# Tuning an antibody Fv against a Paraburkholderia STAS domain-containing protein

Target, a STAS domain-containing protein from Paraburkholderia: MAHRDVLSTTLEHRGDALVVTLAGRLDSSVAEKFHQMLRDAIVPTVRRLVIDFNGLDYINSAGLRIVLMVGKQIHGAEGRVIFVGLHGIVEEVFGTCGFLIIFDTAPSLEAALGAP

Starting Fv: VH: DVQLQESGPSLVKPSQTLSLTCSVTGDPIEDDLWSWIRKFPGNRLEYMGFVDLLNDAYYNPSLKSRISITRDTSKNQYYLDLNSVTTEDTATYYCANGSQYYWGQGTLVTVSA VL: DIVLTQSPATLSVTPGNSVSLSCRASQSVGKKLHWYQQKSHESPRLLIKYAKRRQSGIPSRFSGSGSGTDFTLSINSVETEDFGMYFCQQIKNGTGTFGGGTKLEIK

Here is the predicted structure of the unmutated complex.
């Protein structure tokens, strides 16, 4: 049952971008599964990782570590990482934990995918 | 509850390296980001940098290659090294967590001959 | 560099009156601005996050407003424990710039 999952993750390849859409909570109980899904989806042609946080209401250190590891993997391949839809406690954590210094944000998914 | 405490010398001579330790209790250091901030005489605050969850450090460009922030998860501590200090580095030094909600009490370091 | 200019530098107020403190950024920081209080011989205390979000445990007499380049911290009915320094900080980029501060003192 989808409603019993703490985290719902949708992956979509759009050209050279991987769009990851999150809903629910990204915590220790789902972190390993989430990381494995991303490892499987990040193929050599992925040059842009876009993570849509509009549906995510909670993240802890385990989730933060996964986002950071995957983001740095993309950066190491000279790709870009862009966050969309940060809000509430997740936005606070990303801002105060330095993620917004390390990674980019965009005001919308369209902006993350198309702008320049 | 998370608690942070700065320790190190209160007096450092010009051209030496200023080395400070932040001891953390109540949270594993590997589970957060950890910062150094300093306050100069005259109440000016400067954000110095942080170390992230993967042990990578990010520094204020004004400090360039003089600064090093490192951590030791076995001791639950993180460190500031500031090289080639001058009297302009005289300040109260604070450690803080990534949200800047938890702060140490601060330690005054005077750089003087 | 993003420069934050706080005004006034010193603000004298009689307890019970209300005040507003200004922070202006040299370029837009959106809502990525925090406010801190620092009393003598104490560490900074986070008051307001993201321009207007009051940190847990902060009295409701503190409020923040603004976006872009112009930000205000308001203190309704100042109490004696409120005297001290107030700083804004931009969190848009890695310099993490603080303003020069406003000293709130008893009139």
């Amino acid at each position: 049952m989808a409603h019993r999952d703490v985290l719902s993750t949708t992956l979509e390849h759009r050209g050279d971008a991987l769009v990851v859409t999150l809903a629910g909570r990204l915590d220790s109980s789902v972190a390993e599964k989430f990381h494995q899904m991303l490892r499987d989806a990040i193929v050599p042609t992925v040059r842009r990782l876009v993570i849509d946080f509009n549906g995510l209401d909670y993240i802890n250190s385990a989730g933060l570590r996964i986002v950071l590891m995957v983001g740095k993997q993309i950066h190491g391949a000279e790709g870009r990482v862009i966050f969309v839809g940060l809000h509430g406690i997740v936005e606070e954590v990303f801002g105060t934990c330095g993620f917004l210094i390390i990674f980019d944000t965009a005001p919308s998914l369209e902006a993350a995918l198309g702008a320049p | 509850d998370v608690q942070l405490q700065e320790s190190g010398p209160s007096l450092v001579k010009p051209s030496q390296t200023l080395s400070l330790t932040c001891s953390v209790t109540g949270d594993p250091i590997e589970d957060d980001l950890w910062s150094w901030i300093r306050k100069f005489p005259g109440n000016r605050l400067e954000y110095m940098g942080f170390v992230d969850l993967l042990n990578d450090a990010y520094y204020n460009p004004s400090l360039k290659s003089r600064i090093s922030i490192t951590r030791d998860t076995s001791k639950n501590q993180y460190y500031l090294d500031l090289n080639s200090v001058t009297t302009e580095d005289t300040a109260t030094y604070y450690c803080a967590n990534g949200s800047q909600y938890y702060w140490g009490q601060g330690t005054l370091v005077t750089v003087s001959a | 560099d993003i420069v934050l200019t706080q005004s006034p530098a010193t603000l004298s107020v009689t307890p019970g009156n209300s005040v507003s403190l200004s922070c202006r950024a040299s370029q837009s920081v959106g809502k990525k601005l925090h406010w801190y209080q620092q009393k003598s011989h104490e560490s900074p205390r986070l008051l307001i996050k993201y321009a207007k979000r009051r940190q847990s445990g902060i009295p409701s007499r503190f409020s923040g407003s603004g976006s872009g380049t112009d930000f205000t911290l308001s203190i309704n009915s100042v109490e004696t424990e409120d005297f001290g320094m107030y700083f804004c900080q931009q969190i848009k980029n890695g310099t993490g710039t603080f303003g020069g501060g406003t000293k709130l003192e008893i009139k």

The site is mostly helical. One side offers hydrophobic L64, L68 and M69 between positively charged R65 and K72. The other runs from acidic E91 and E92, through G95, T96 and C97, to a hydrophobic stretch from F99 to I102.

Binder residues carry H: or L: for the heavy or light chain, and target residues have no prefix. Numbering is sequential along each chain rather than by an antibody scheme. All structures and outcomes here are computed, and none has been checked at the bench.

## H:D52R

For H:D52R, the predicted outcome is a large loss of affinity relative to the starting design. H:D52, in CDR-H2, rests against L68 and forms a salt bridge with K72. The variant cannot be placed reliably on the target, but a likely cause is that arginine puts extra bulk and a like charge beside that lysine. The aspartate stays.

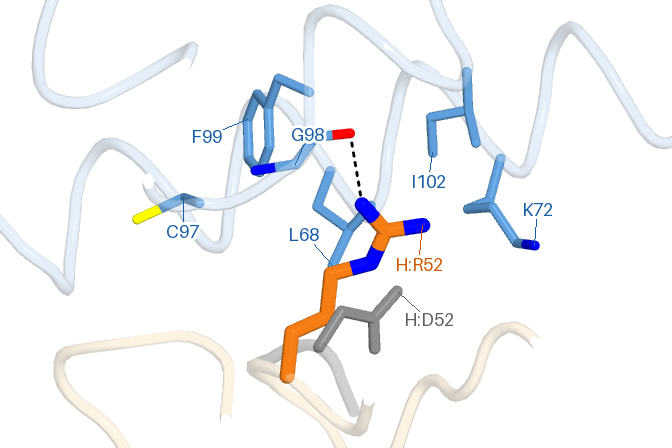
H:D52R near L68, K72 and I102, with the old side chain gray, the new one orange and target residues blue. Only one of the repeated predictions is pictured each time, with dashes for its possible hydrogen bonds; the text goes by what most predictions agree on, which may be fewer bonds.

## H:D31S/H:D56N/L:Y50R

This triple mutant is expected to bind far less tightly than the starting design, and is dropped. Originally, H:D31 in CDR-H1 touches S61 and pairs with R65, H:D56 in CDR-H2 pairs with K72, and L:Y50 in CDR-L2 grazes G95 and T96. No dependable binding geometry emerges afterward. Neutralizing two salt-bridge partners is a plausible cause, though the three swaps cannot be separated.

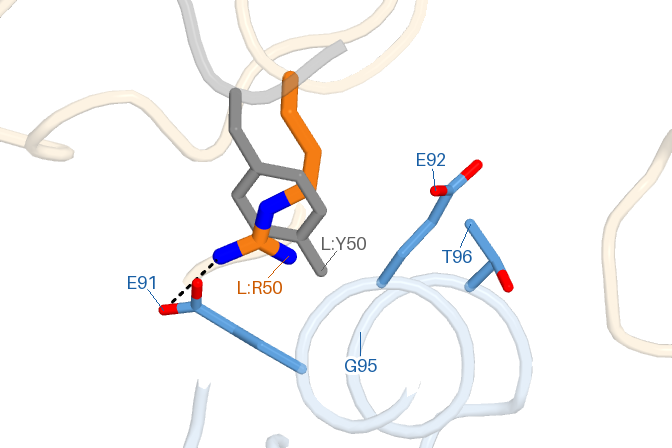
L:Y50R with target residues E91, E92, G95 and T96.

## H:L54D

With H:L54D, predicted binding comes out much weaker than at the start. The CDR-H2 leucine lies against R65, L68 and M69, whereas the aspartate variant has no trustworthy placement. An acid near R65 might look attractive, but L68 and M69 are nonpolar, and burying a charge against them probably costs too much. Leucine stays.

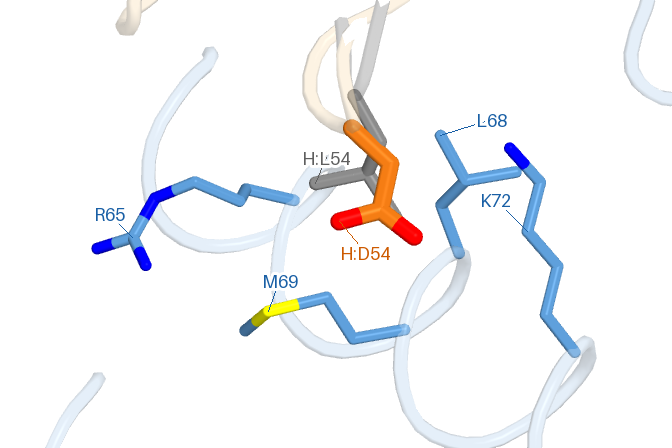
H:L54D with target residues R65, L68, M69 and K72.

## L:R53G

Introduce L:R53G and what you get is no real shift in computed binding. The CDR-L2 arginine forms a salt bridge with E91, while glycine makes no lasting contact. Elsewhere, H:L33 picks up a contact with G98. The E91 pairing seems dispensable, perhaps because water competes well for both charges. The swap is not kept.

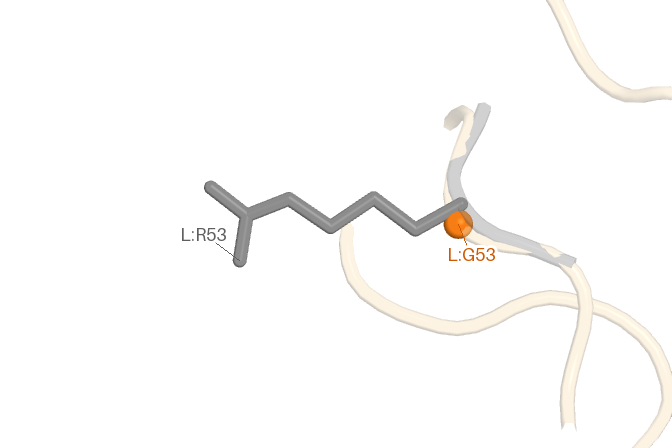
L:R53G, with the old binder laid onto the new pose and no target residue close enough to draw.

## H:D52A

The binder bearing H:D52A is predicted to underperform the starting design by a wide margin, and is set aside. Alanine cannot pair with K72 and offers less surface to L68, and the modelled complex becomes uncertain. Since both a small neutral residue and a large positive one fare badly, the aspartate itself seems to be needed, beyond any crowding or repulsion from arginine.

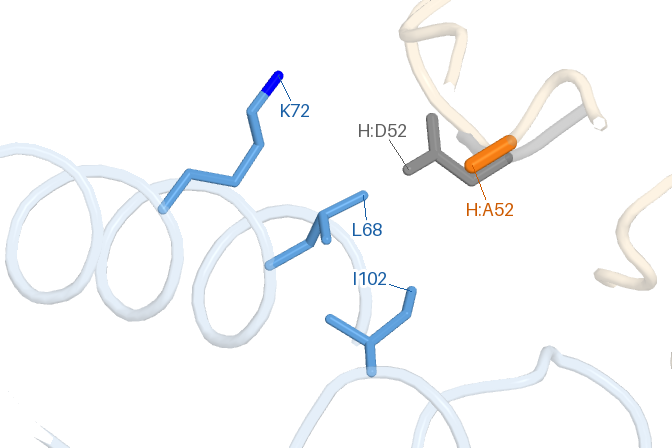
H:D52A with target residues L68, K72 and I102.

## H:F50V/H:D56S/L:H34K

For these three swaps, the predicted outcome is a loss of affinity, so the starting design stands. Beforehand, H:F50 in CDR-H2 leans on I102, H:D56 pairs with K72, and L:H34 in CDR-L1 has no consistent target contact. The new contacts cannot be read with confidence. Less cover for I102 and a missing charge partner for K72 could both contribute, as could the added lysine.

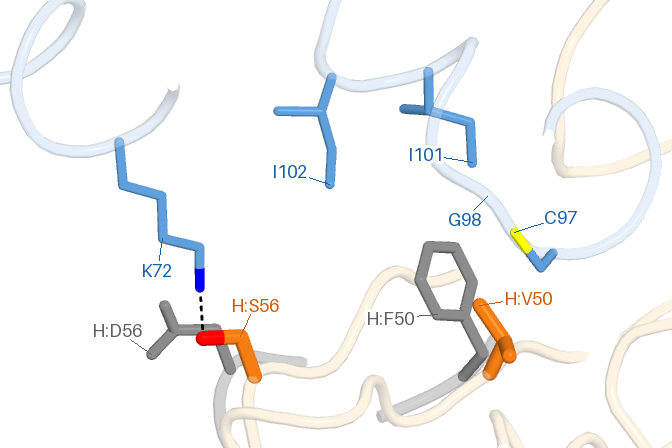
H:F50V/H:D56S with target residues including K72, I101 and I102.

## H:L33G

The H:L33G mutant is expected to bind far more tightly than the starting design, and becomes the best design so far. Leucine at this CDR-H1 position presses on C97, while glycine only brushes T96 and C97. However, H:L53 now reaches C97, and H:D56 settles against K72. The leucine may have been a wedge, making a contact of its own while keeping its neighbors from seating.

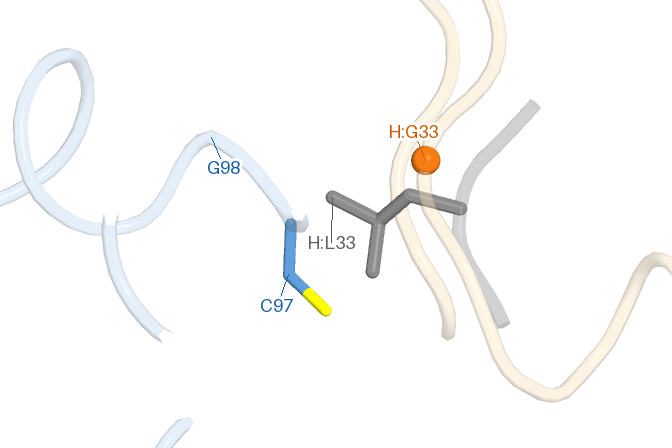
H:L33G with target residues C97 and G98.

## L:Y50W

With L:Y50W, modelled binding comes out about equal to the best design so far. The CDR-L2 tyrosine by now sits against L100, and tryptophan does the same. H:D32 gains a hydrogen bond to the C97 backbone, while the framework residue L:K49 loses its salt bridge to E92. The larger ring brings no evident net benefit, so tyrosine stays.

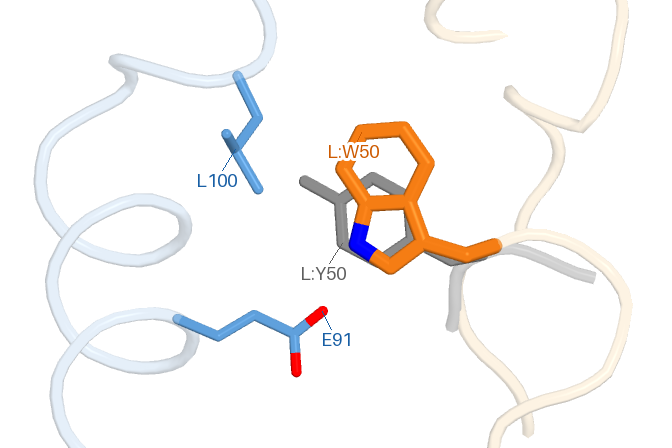
L:Y50W near E91 and L100, with the old binder laid onto the new pose.

## H:D32N

Introduce H:D32N and you get an improvement in predicted binding, which is carried forward. The CDR-H1 aspartate only skims T96 and C97. Asparagine nestles against C97 and hydrogen-bonds to its backbone. In CDR-H3, H:N97 also gains contact with T96, and H:Y101 with E92 and G95. An amide is about the size of a carboxylate but can donate hydrogen bonds and is cheaper to bury, which probably suits this uncharged patch.

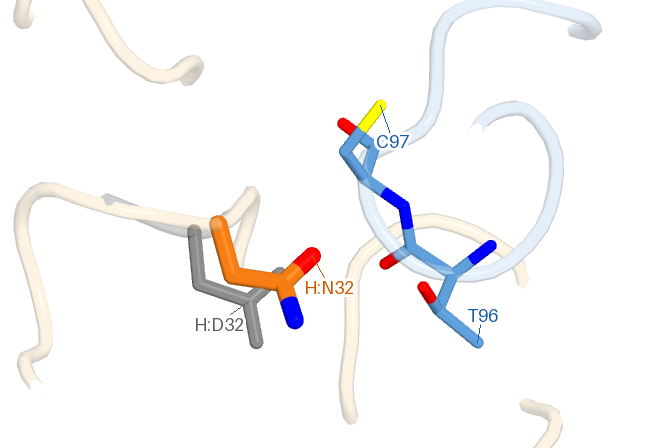
H:D32N with target residues T96 and C97.

## L:G94Y

The binder bearing L:G94Y is predicted to perform like the best design so far. Glycine in CDR-L3 makes only glancing contact with I101, whereas tyrosine lies against it. The contacts do not explain why the added packing brings no gain, and glycine is retained.

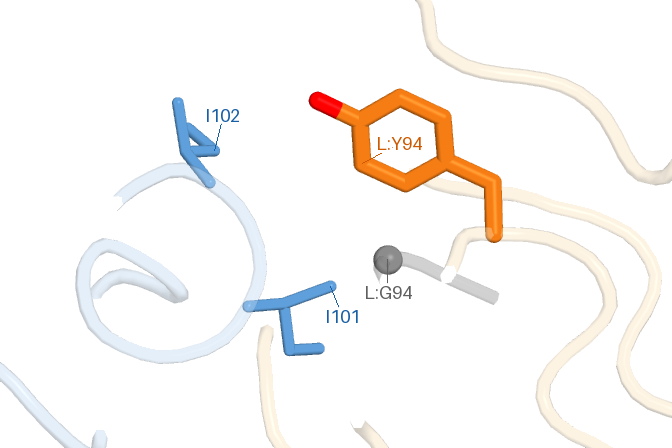
L:G94Y with target residues I101 and I102.

## H:G98A/H:S99G/L:K92T

Here the predicted outcome is a gain of affinity, and all three swaps are kept. In CDR-H3, H:A98 preserves the glycine's backbone-to-backbone hydrogen bond with T96 and adds packing against C97. H:S99 touches G95 and bonds to its backbone, while its replacement H:G99 forms a main-chain bond with T96. H:N97 gains a bond to the T96 backbone too. In CDR-L3, L:T92 just reaches I101, where lysine has no stable contact.

Small residues plausibly let CDR-H3 fit closely around T96, but no single swap can be given the credit.

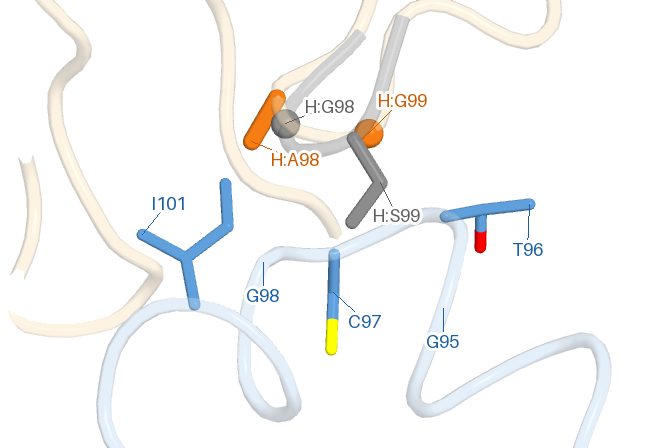
H:G98A/H:S99G with target residues including G95, T96 and C97.

## H:E30T

The H:E30T mutant is expected to bind much as the best design so far does, and is not adopted. This CDR-H1 position hydrogen-bonds to R65 through its backbone, with either glutamate or threonine in place. That likely explains why losing this acid near an arginine costs so little.

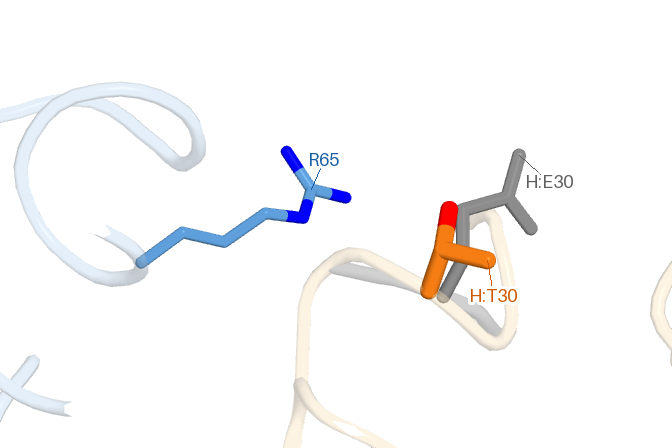
H:E30T with target residue R65.

## H:G33L/H:G99N/L:N93R

With H:G33L/H:G99N/L:N93R, computed binding comes out far weaker than for the best design so far, and the set is discarded. In place of glycine's light touch, H:L33 contacts C97, G98 and F99 and forms a main-chain bond with C97. H:L53 shifts from C97 to F99, H:N32 loses its bond to C97, and H:Y101 leaves E92. H:N99 bonds to the backbone of G95 instead of T96, and L:R93 in CDR-L3 loses the asparagine's main-chain bond with I101.

Leucine again appears to displace its neighbors, although the other two swaps may share the blame.

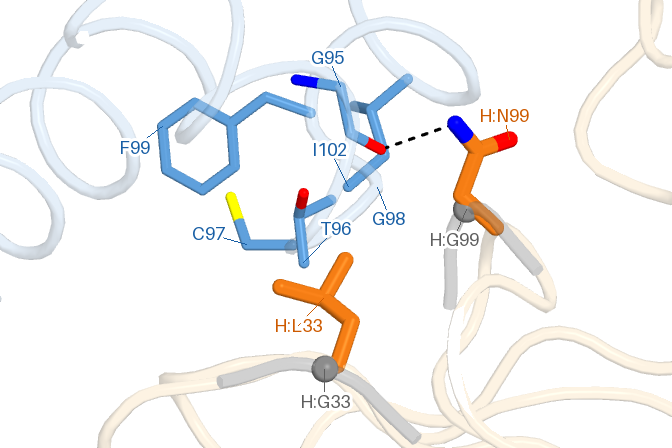
H:G33L/H:G99N with target residues G95 through F99 and I102.

## H:L53I

Introduce H:L53I and you see essentially no shift in predicted binding. The CDR-H2 leucine touches L64 and C97. Isoleucine keeps L64 and trades C97 for S61, R65 and F99. Either branched hydrophobic side chain seems to fill this space adequately, so leucine remains.

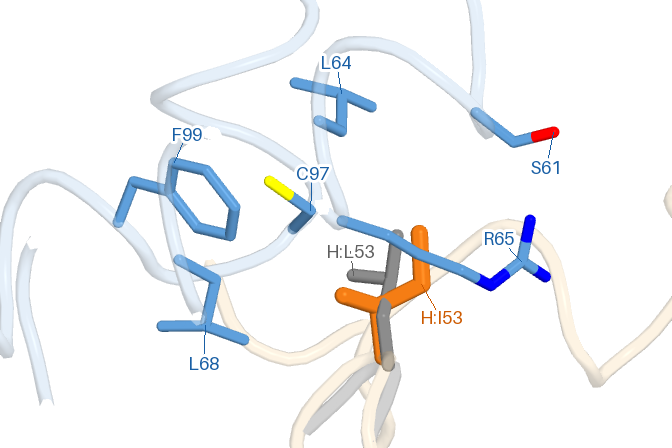
H:L53I with target residues including S61, L64, R65, C97 and F99.

## H:N32M/H:N97Y/H:A98N

The binder bearing these swaps is predicted to fall far short of the best design so far, and is dropped. H:M32 lies against T96 and C97 but lacks the asparagine's bond to the C97 backbone. H:Y97 loses the bond to T96 and finds no regular partner. H:N98 only grazes T96, giving up alanine's main-chain bond and C97 packing.

Elsewhere, H:F50 gains contact with G98 and H:L53 with R65, H:Y101 trades G95 packing for a bond to E92, and H:E30 loses its bond to R65. Disruption of the hydrogen bonds around T96 and C97 is the likeliest explanation, with each swap's share unknown.

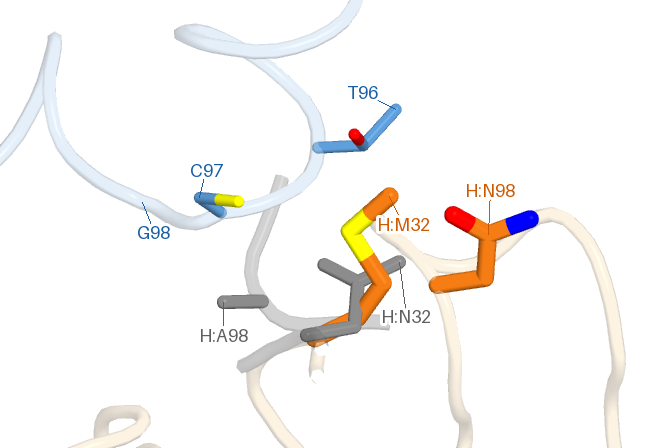
H:N32M/H:A98N with target residues T96, C97 and G98.

## H:Y58R

For H:Y58R, the prediction is no appreciable change in affinity. The CDR-H2 tyrosine hydrogen-bonds to K72 and rests on I102, and arginine keeps only the I102 contact. That hydrogen bond looks optional, perhaps because K72 already has H:D52 and H:D56 as partners. Tyrosine stays.

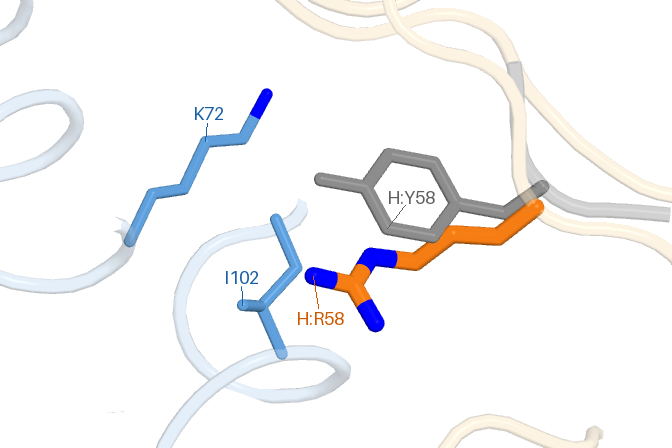
H:Y58R with target residues K72 and I102.

## H:P28S

The H:P28S mutant is expected to bind about as well as the best design so far. Neither proline nor serine at this CDR-H1 position holds a target contact, and the loop apparently does not depend on proline's rigidity. The swap is left out.

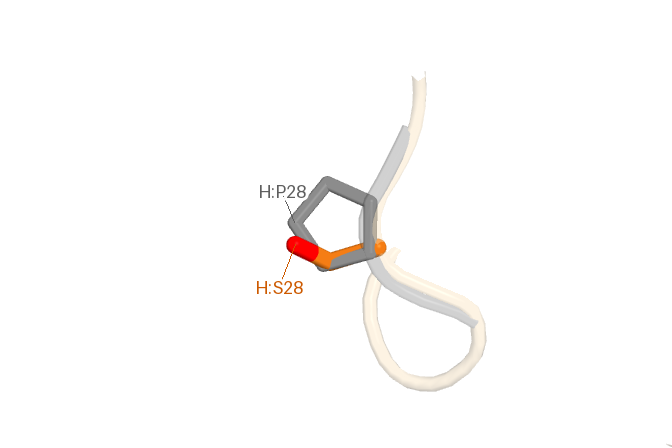
H:P28S, with no target residue close enough to draw.

## H:L54I

With H:L54I, predicted binding comes out roughly level with the best design so far, and leucine is kept. Isoleucine gives up the contact with R65 but still covers L68 and M69. Taken with H:L54D, this suggests that hydrophobic character matters more here than the exact branching.

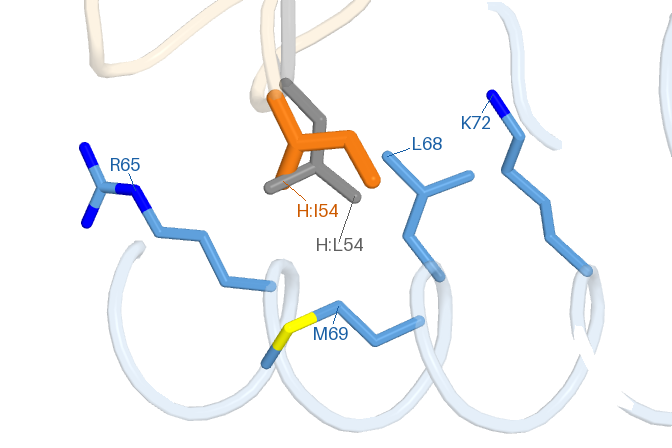
H:L54I with target residues R65, L68, M69 and K72.

## The final design and what the target wants

The overall best carries H:D32N/H:L33G/H:G98A/H:S99G/L:K92T. It is predicted to bind far better than the starting Fv, and its interface is modelled with confidence.

Final Fv: VH: DVQLQESGPSLVKPSQTLSLTCSVTGDPIEDNGWSWIRKFPGNRLEYMGFVDLLNDAYYNPSLKSRISITRDTSKNQYYLDLNSVTTEDTATYYCANAGQYYWGQGTLVTVSA VL: DIVLTQSPATLSVTPGNSVSLSCRASQSVGKKLHWYQQKSHESPRLLIKYAKRRQSGIPSRFSGSGSGTDFTLSINSVETEDFGMYFCQQITNGTGTFGGGTKLEIK

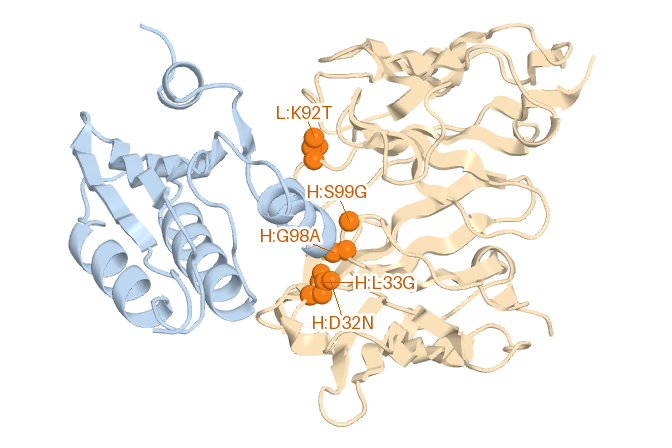
The whole final complex, with the target pale blue, the binder pale orange and side chains that differ from the start as orange spheres.

The predictions favor a close approach to the backbone of T96 and C97. That means glycine at H:33 to leave room and asparagine at H:32 as a neutral hydrogen-bond partner. In CDR-H3, they favor H:N97 followed by the small H:A98 and H:G99, though that evidence comes from combined swaps.

Across the site, they favor aspartate at H:52 facing K72, and leucine or isoleucine at H:53 and H:54 over L64, L68 and M69. The acids H:D31 and H:D56, paired with R65 and K72, and the H:F50 ring against I101 and I102 look worth keeping, although none is changed alone. The light chain adds an aromatic at L:50 against L100, CDR-L3 backbone bonds to I101, and salt bridges to E91, E92 and D104. The single swaps tried at H:28, H:30, H:58, L:50, L:53 and L:94 make little predicted difference.

On these predictions, avoid removing or reversing the charge at H:52, putting an acid at H:54, or crowding T96 and C97 with large side chains, even ones that make extra contacts of their own.